# Fitting a nanobody to a Paenibacillus carrier domain

A binder at this site had to solve two chemical problems at once: covering greasy side chains on the target's helices and accommodating the glutamates beside them. Nonpolar groups gain from being buried, whereas a carboxylate pays for losing water unless it finds a polar partner. The target was a carrier domain-containing protein from Paenibacillus, possibly one domain of it, and the binder was a nanobody.

Target sequence: MNKISTKRKEIFEVLSEYLMLSEGSNEETDFDKDKLDSFDKINLLIILEEYSDNEISIMDLFECKKIGDLCDLCF

Starting nanobody: QVQLQESGGGTVQPGGSLKLSCSAAPELPPDGVFMGWFRQAPGQEREFVAGIRLNRGSTYYADSVKGRFTISRDNAMNAVYLQMNSVKAEDTAVYYCAAISLSLPGGRVDVNHYWGQGTQVTVSS

The predicted pose of the binder on its target:
Amino acid sequence: MNKISTKRKEIFEVLSEYLMLSEGSNEETDFDKDKLDSFDKINLLIILEEYSDNEISIMDLFECKKIGDLCDLCF
Amino acid sequence: QVQLQESGGGTVQPGGSLKLSCSAAPELPPDGVFMGWFRQAPGQEREFVAGIRLNRGSTYYADSVKGRFTISRDNAMNAVYLQMNSVKAEDTAVYYCAAISLSLPGGRVDVNHYWGQGTQVTVSS
């Protein structure tokens, strides 16, 4: 429980930095796919896979609607 | 300074096959490295084609090439290959080898990108 909650917080913090989320953002913040280029999509994939043993596809990324959905891909 | 060297481009008929190669010099440490291919046709933006995590071996493909292209890596973990099968006219482009070195020191994202010079692939009769 504590290890999962710590890992999830780390994932959110890295995503917040990479996506430049506003202060006050949380897991309910919308994931704005339309601003991402092909490099951003690959970078996000690599970031999430550093926290996950599972393969994550580009399509899984684009099914996400909120930042919390991105975090969910790592579990 | 890391340099990526591509080879294998050329002209191929529709339905044919071609194999591209790319290597890094000097070698990139394989941890945290993603190597692969992007392509750009005239008047279009550069798009992702295929890639592989050097250390994990996980492979990734754009939908447009799934089932037709296969990415692999050399046993030395310093070269990647793109096997292009069942090629279509739409595959005509300059193919750029790319490497992404990403690390998360202290939870911060540190990323470097490296690019090859590009190799032309032309699909024509």

Every structure and every effect described here came from computer prediction, with nothing measured in a laboratory. Residues are numbered sequentially along each chain, without an antibody numbering scheme. All substitutions were in the nanobody, and each step was compared with the working design, the best one up to that point.

## CDR1 and the central isoleucines

Step 1 made two substitutions, Phe34 to Leu in CDR1 and Gly107 to Arg in CDR3, and binding was predicted to be comparable. Leucine rested against target Ile42 and Ile46, as phenylalanine had. Gly107 had only grazed target Val14 and Glu17, while arginine lay along Val14 and formed salt bridges with target Glu10 and Glu13. Exposed salt bridges compete with water, which may explain why the pair brought no net gain. Neither substitution was kept.

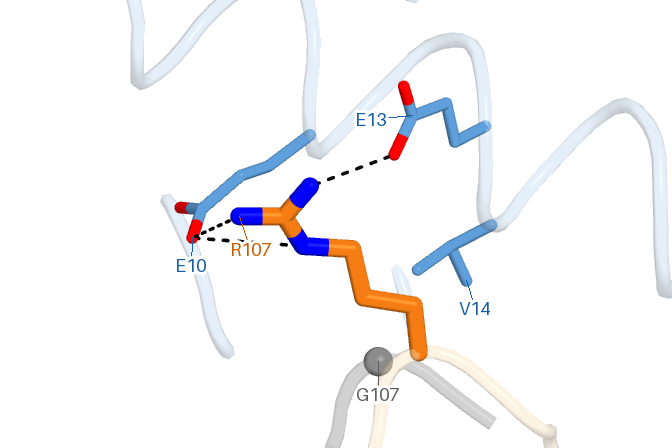
Gly107 to Arg is shown with the old side chain in gray, the new one in orange, and target Glu10, Glu13 and Val14 in blue. Here and below, any dashes link polar atoms that lie close in one sampled model; a bond that most other predictions lack is treated as absent in the text.

Step 2 changed Phe34 to Asn, and the predicted consequence was weakened binding. The phenyl ring had covered target Ile42 and Ile46, but the variant could not be placed reliably on the target, so its contacts were unknown. Isoleucine side chains offer an amide no hydrogen bonds, a plausible reason for the loss. Phe34 stayed.

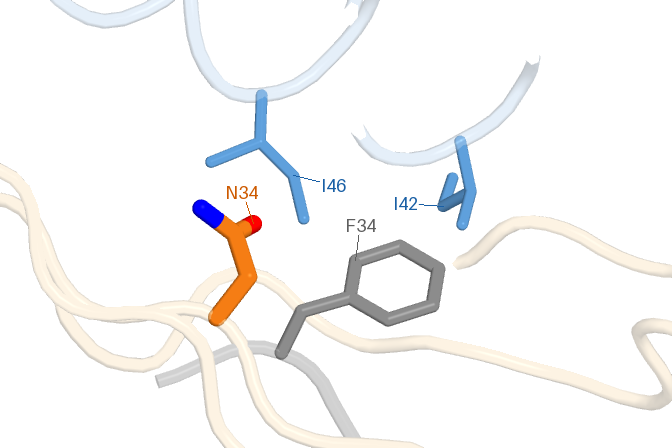
Phe34 to Asn is shown beside target Ile42 and Ile46.

In step 3, Phe34 to Val left the expected affinity level. The shorter valine reached target Ile46 but no longer Ile42, which binder Tyr60 now touched. Binder Phe48 and Arg53 also gained backbone hydrogen bonds to target Ser38 and Ile46, respectively. Position 34 thus seemed to need nonpolar character more than a particular size. The working design was unchanged.

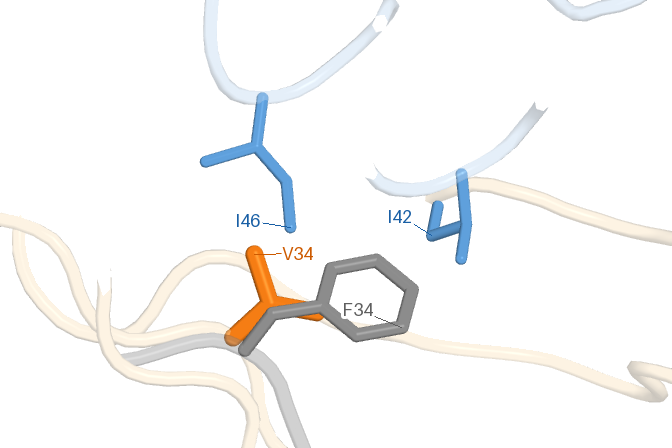
Phe34 to Val is shown beside target Ile42 and Ile46.

## CDR2, CDR3 and the acidic rim

After step 4, Asn55 to Asp in CDR2 with Leu104 to Ile in CDR3, the binder was predicted to bind tighter. Position 55 had no lasting contact before or after. Leu104 had lain against target Glu50 and Tyr51; isoleucine kept Glu50 and exchanged Tyr51 for Val14 and Ile47. Binder Ile100 also reached target Phe39. The more aliphatic surroundings may have suited position 104, although neither substitution was tried alone. Both entered the working design.

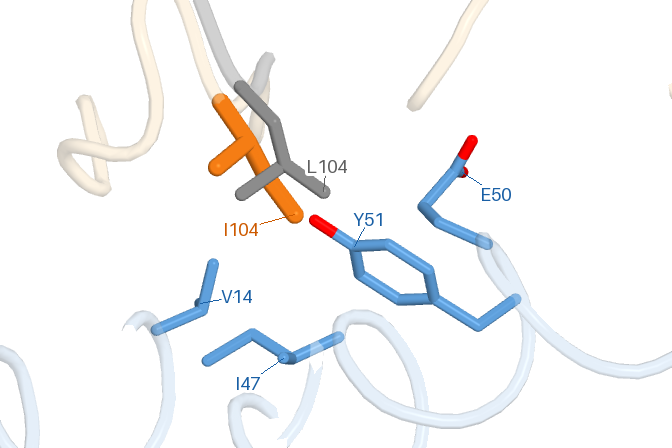
Leu104 to Ile is shown among target Val14, Ile47, Glu50 and Tyr51.

Step 5 paired Arg53 to Thr in CDR2 with Arg108 to Asn in CDR3, which appeared to leave computed affinity far lower. Arg53 had laid its chain across target Ile46 and formed salt bridges with Glu49 and Glu50, while Arg108 had only brushed target Glu17. No trustworthy arrangement emerged for the variant. Removing two positive charges opposite an acidic surface was a likely cause, with the better-connected Arg53 the stronger suspect. Both arginines stayed.

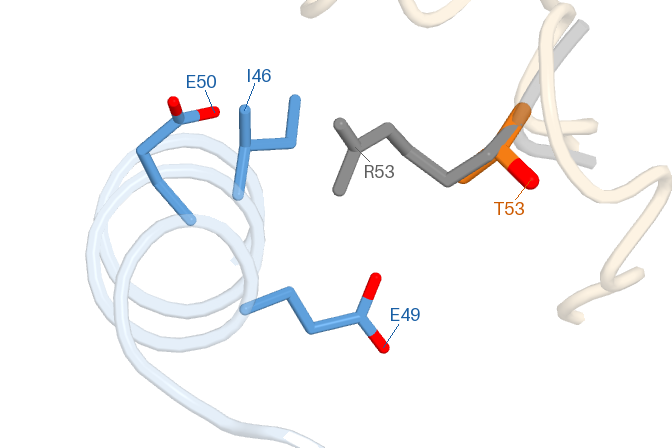
Arg53 to Thr is shown with target Ile46, Glu49 and Glu50.

With Ser58 to Gly in CDR2, step 6, predicted binding improved. Both residues merely skimmed target Glu55. Elsewhere, binder Arg56 gained a hydrogen bond to the backbone of target Ser52, and Arg108 settled against target Glu17, while Ile100 left target Phe39. Glycine allows backbone angles that other residues resist, so it may have let the loop seat more comfortably. Gly58 was carried forward.

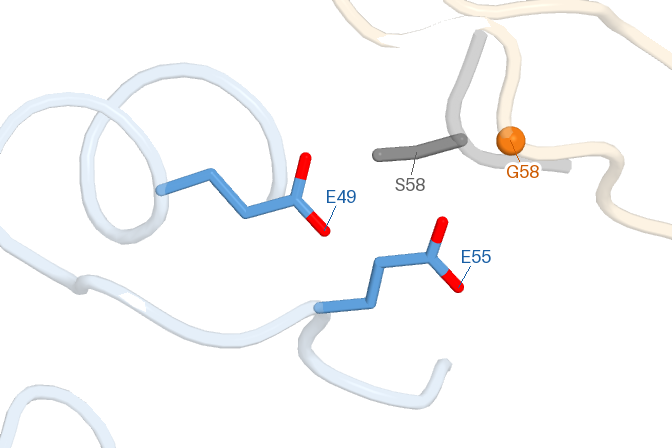
Ser58 to Gly is shown near target Glu49 and Glu55.

Step 7 introduced Pro30 to Lys in CDR1 and Gly57 to Lys in CDR2, and binding was expected to be better. Position 30 stayed clear of the target. Lys57 came just within reach of target Glu55, where glycine had made no steady contact, and binder Gly58 gained a backbone hydrogen bond to that residue. Added positive charge may have complemented the acidic target, though the two lysines' contributions could not be separated. Both joined the working design.

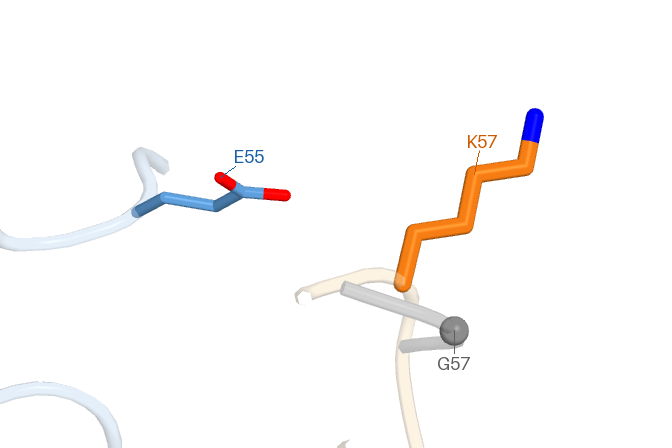
Gly57 to Lys is shown next to target Glu55.

Step 8 combined Gly58 to Thr with Ile100 to Leu in CDR3, and the modelled consequence was greatly weakened binding. Threonine leaned on target Glu55 without glycine's backbone hydrogen bond. Ile100 had covered target Ile42 and Ile46, whereas leucine kept Ile46 and traded Ile42 for Phe39. Either shift could have contributed, and the pair was discarded.

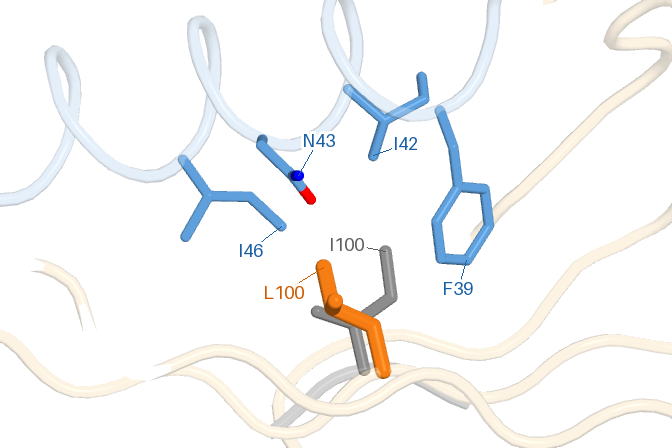
Ile100 to Leu is shown among target Phe39, Ile42, Asn43 and Ile46.

For the Pro105 to Gly variant of step 9, predicted affinity fell. Neither residue at this CDR3 position held a contact with the target, but the neighbours shifted. Binder Ile104 lost target Val14, Val109 picked up target Val14 and Glu17, and Leu102 met target Glu50. The Gly58 hydrogen bond also disappeared. Proline restricts the backbone and probably helped hold the loop in shape, so it was retained.

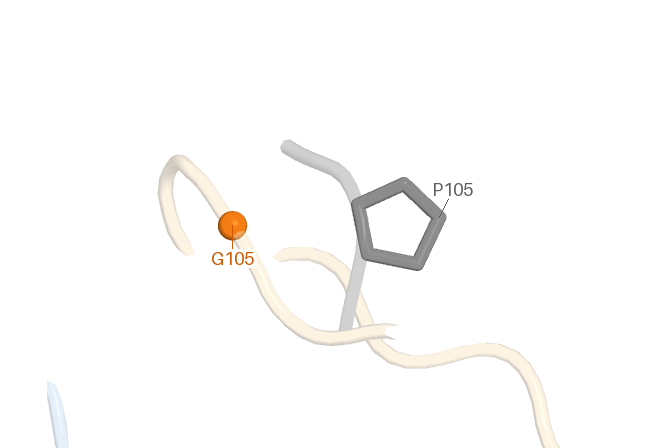
Pro105 to Gly is shown with no target residue close enough to draw.

## CDR2 and the adjoining target loop

After Arg53 to Val and Lys57 to Asn in step 10, the binder was predicted to bind much more loosely. Valine made none of arginine's contacts with target Ile46, Glu49 and Glu50, and asparagine lost lysine's light touch on target Glu55. The Gly58 hydrogen bond went too. Binder Arg56 formed a salt bridge with target Glu49, apparently too little compensation. As in step 5, a large predicted loss accompanied the removal of Arg53 and a second positive charge. Neither substitution was kept.

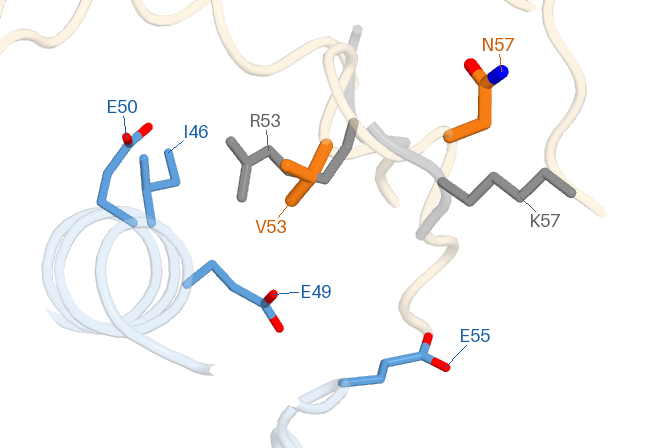
Arg53 to Val and Lys57 to Asn are shown with target Ile46, Glu49, Glu50 and Glu55.

Step 11 tried Gly58 to Thr alone, which seemed to leave computed affinity lower. Side-chain contact with target Glu55 again replaced the backbone hydrogen bond, and binder Arg56 lost its bond to target Ser52. Glycine had now outperformed both serine and threonine, suggesting that a side chain hindered the loop's fit. The drop was smaller than in step 8, implying that Leu100 had added to that one. Gly58 stayed.

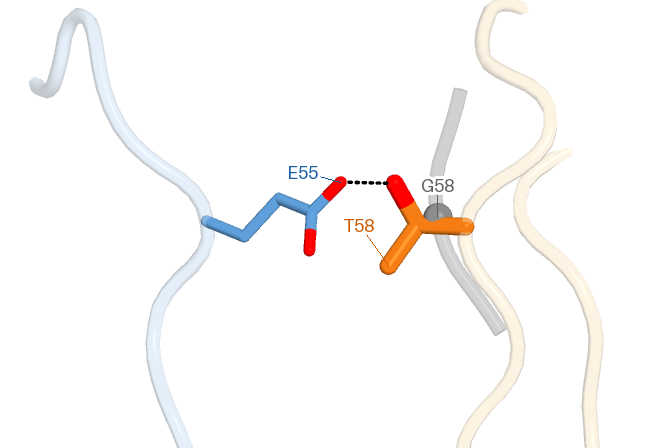
Gly58 to Thr is shown against target Glu55.

As for step 12, Tyr60 to Glu in CDR2 with Val111 to Leu in CDR3, predicted binding was unaffected. Tyr60 had touched target Leu45 and Ile58 and hydrogen-bonded to Glu49. Glutamate kept the first two, added target Ser57, and bonded to the Ile58 backbone instead. Val111 had scarcely reached target Asn43, while leucine pressed against it and Ile47. Binder Arg53 turned from target Ile46 and Glu50 toward Glu49 and Glu55. Gains and losses may have cancelled, and the working design stood.

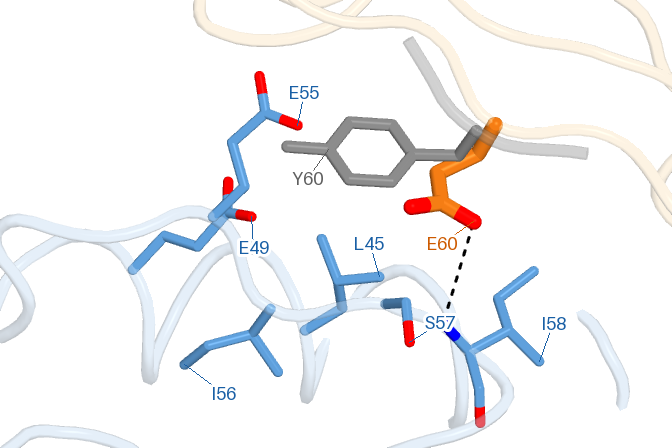
Tyr60 to Glu is shown with target Leu45, Glu49, Glu55, Ile56, Ser57 and Ile58.

## The central helix and its margins

With Arg53 to Tyr and Leu102 to Phe in step 13, binding was expected to be poorer. Tyrosine still covered target Ile46 and hydrogen-bonded to Glu49, but could form no salt bridge. In CDR3, Leu102 had nestled among target Asn43, Ile46 and Ile47; phenylalanine kept only Ile46 and met Glu50. Binder Arg56 gained a salt bridge to target Glu50 but lost its bond to the Glu49 backbone. Lost charge, a poorly fitting ring, or both could have been responsible. The pair was dropped.

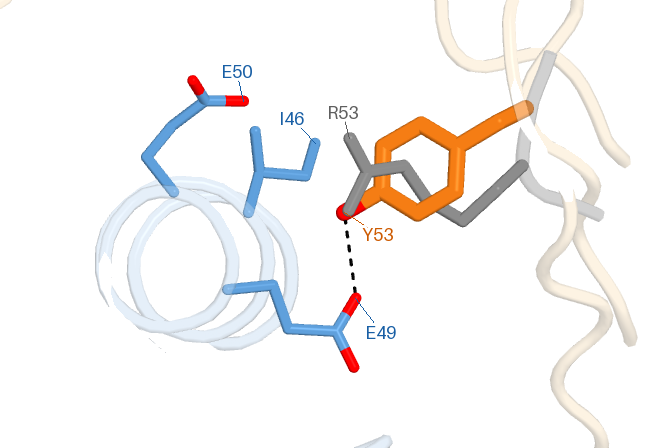
Arg53 to Tyr is shown with target Ile46, Glu49 and Glu50.

Step 14 joined Ile100 to Leu with Arg108 to Ser, and the predicted result was weakened binding. Leucine left target Ile42 and Ile46 for Phe39 and Asn43, while serine only grazed the target Glu17 that arginine had lain against. As in step 8, leucine missed Ile42, suggesting that the position of the side chain's branch mattered here. Neither substitution was adopted.

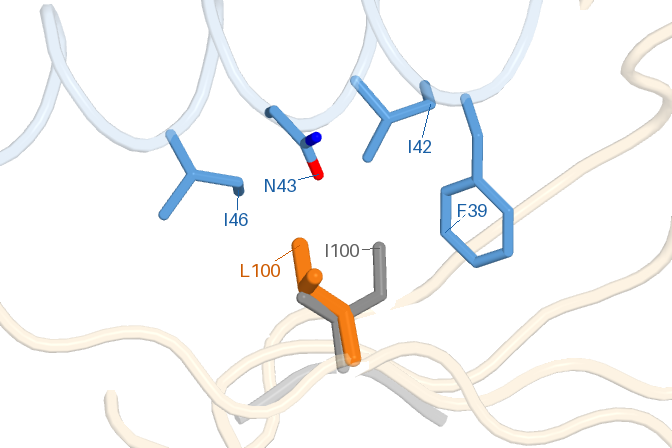
Ile100 to Leu is shown among target Phe39, Ile42, Asn43 and Ile46.

For the step 15 variant, Ser103 to Arg with Arg108 to Ser, modelled affinity stayed level. Position 103 had no stable contact either way, and Ser108 again only brushed target Glu17. This pointed toward Leu100 as the trouble in step 14, with one reservation: Arg103 restored the net charge and could have masked a cost of Ser108. The working design remained.

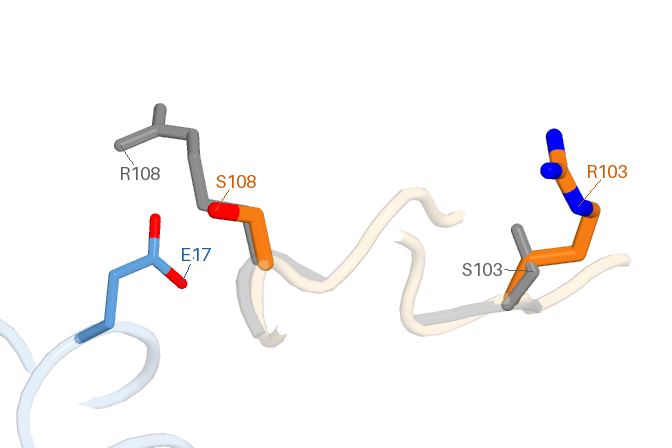
Arg108 to Ser and Ser103 to Arg are shown with target Glu17.

After Asn112 to Gln in CDR3, step 16, the binder was predicted to bind as before. Neither amide engaged the target. Binder Arg53 lost its contact with target Ile46 and Gly58 its hydrogen bond to target Glu55, so neither interaction seemed indispensable. The substitution was not carried forward.

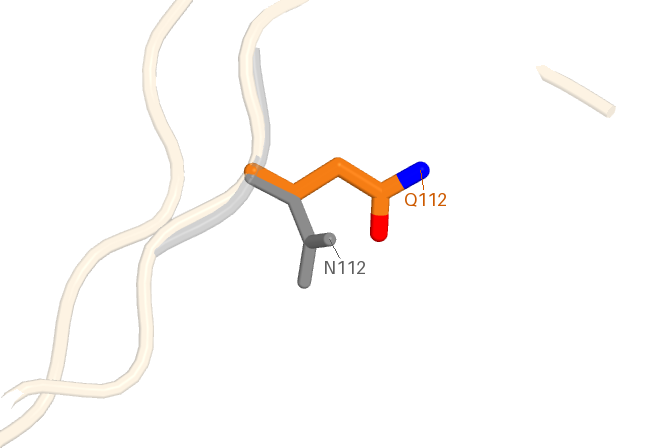
Asn112 to Gln is shown with no target residue near enough to draw.

Step 17, Leu54 to Trp in CDR2 with His113 to Asn in CDR3, appeared to leave predicted affinity lower. Position 54 stayed off the target. His113 had rested on target Phe39 and hydrogen-bonded to Asn43, and the shorter asparagine kept only Phe39. Binder Tyr60 gained contact with target Glu49, while the Gly58 hydrogen bond vanished. Losing the bond to Asn43 was a plausible cause, but tryptophan could also have disturbed CDR2. Both were rejected.

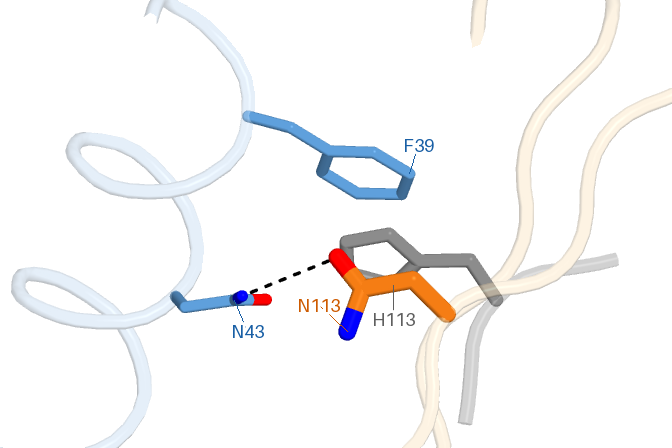
His113 to Asn is shown beside target Phe39 and Asn43.

## The whole interface

The best design was the one reached in step 7, carrying Pro30 to Lys, Asn55 to Asp, Gly57 to Lys, Ser58 to Gly and Leu104 to Ile. It was predicted to bind far better than the start, with moderate confidence in the modelled interface.

Final nanobody: QVQLQESGGGTVQPGGSLKLSCSAAPELPKDGVFMGWFRQAPGQEREFVAGIRLDRKGTYYADSVKGRFTISRDNAMNAVYLQMNSVKAEDTAVYYCAAISLSIPGGRVDVNHYWGQGTQVTVSS

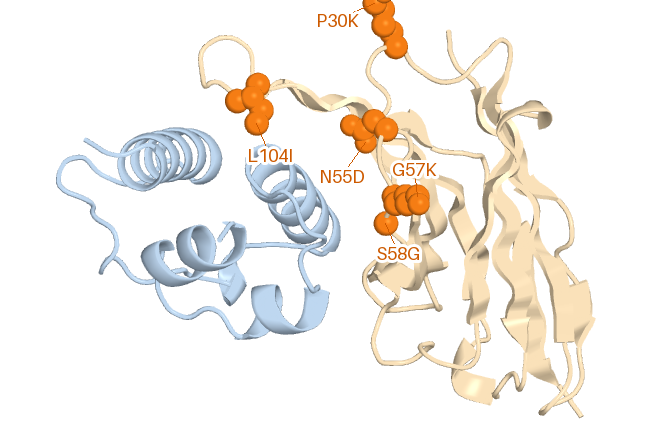
The whole final complex is shown with the target in pale blue, the binder in pale orange, and side chains that differ from the start as orange spheres.

The predictions favored a nonpolar centre over target Ile42, Ile46 and Ile47, built from a hydrophobic residue at binder position 34, Ile100, Leu102 and Ile104. Framework residues, never varied, completed the cover: Phe38 and Trp115 on target Phe39, and Phe48 on target Ile42 and Ile58. His113 added a hydrogen bond to target Asn43.

At the acidic rim, the predictions favored a long, positive side chain at binder position 53, facing target Glu49 and Glu50, with Arg56 holding the target backbone. Every variant lacking Arg53 fared worse, though each carried a second substitution. Charge alone was no rule, since Arg107 came with no net gain and Asp55 was tolerated near target Glu50. Loop shape also seemed to count, with glycine preferred at 58 and proline at 105. The computed results argued against asparagine at 34, threonine at 58, glycine at 105 and probably leucine at 100, and against stripping positive charge from CDR2.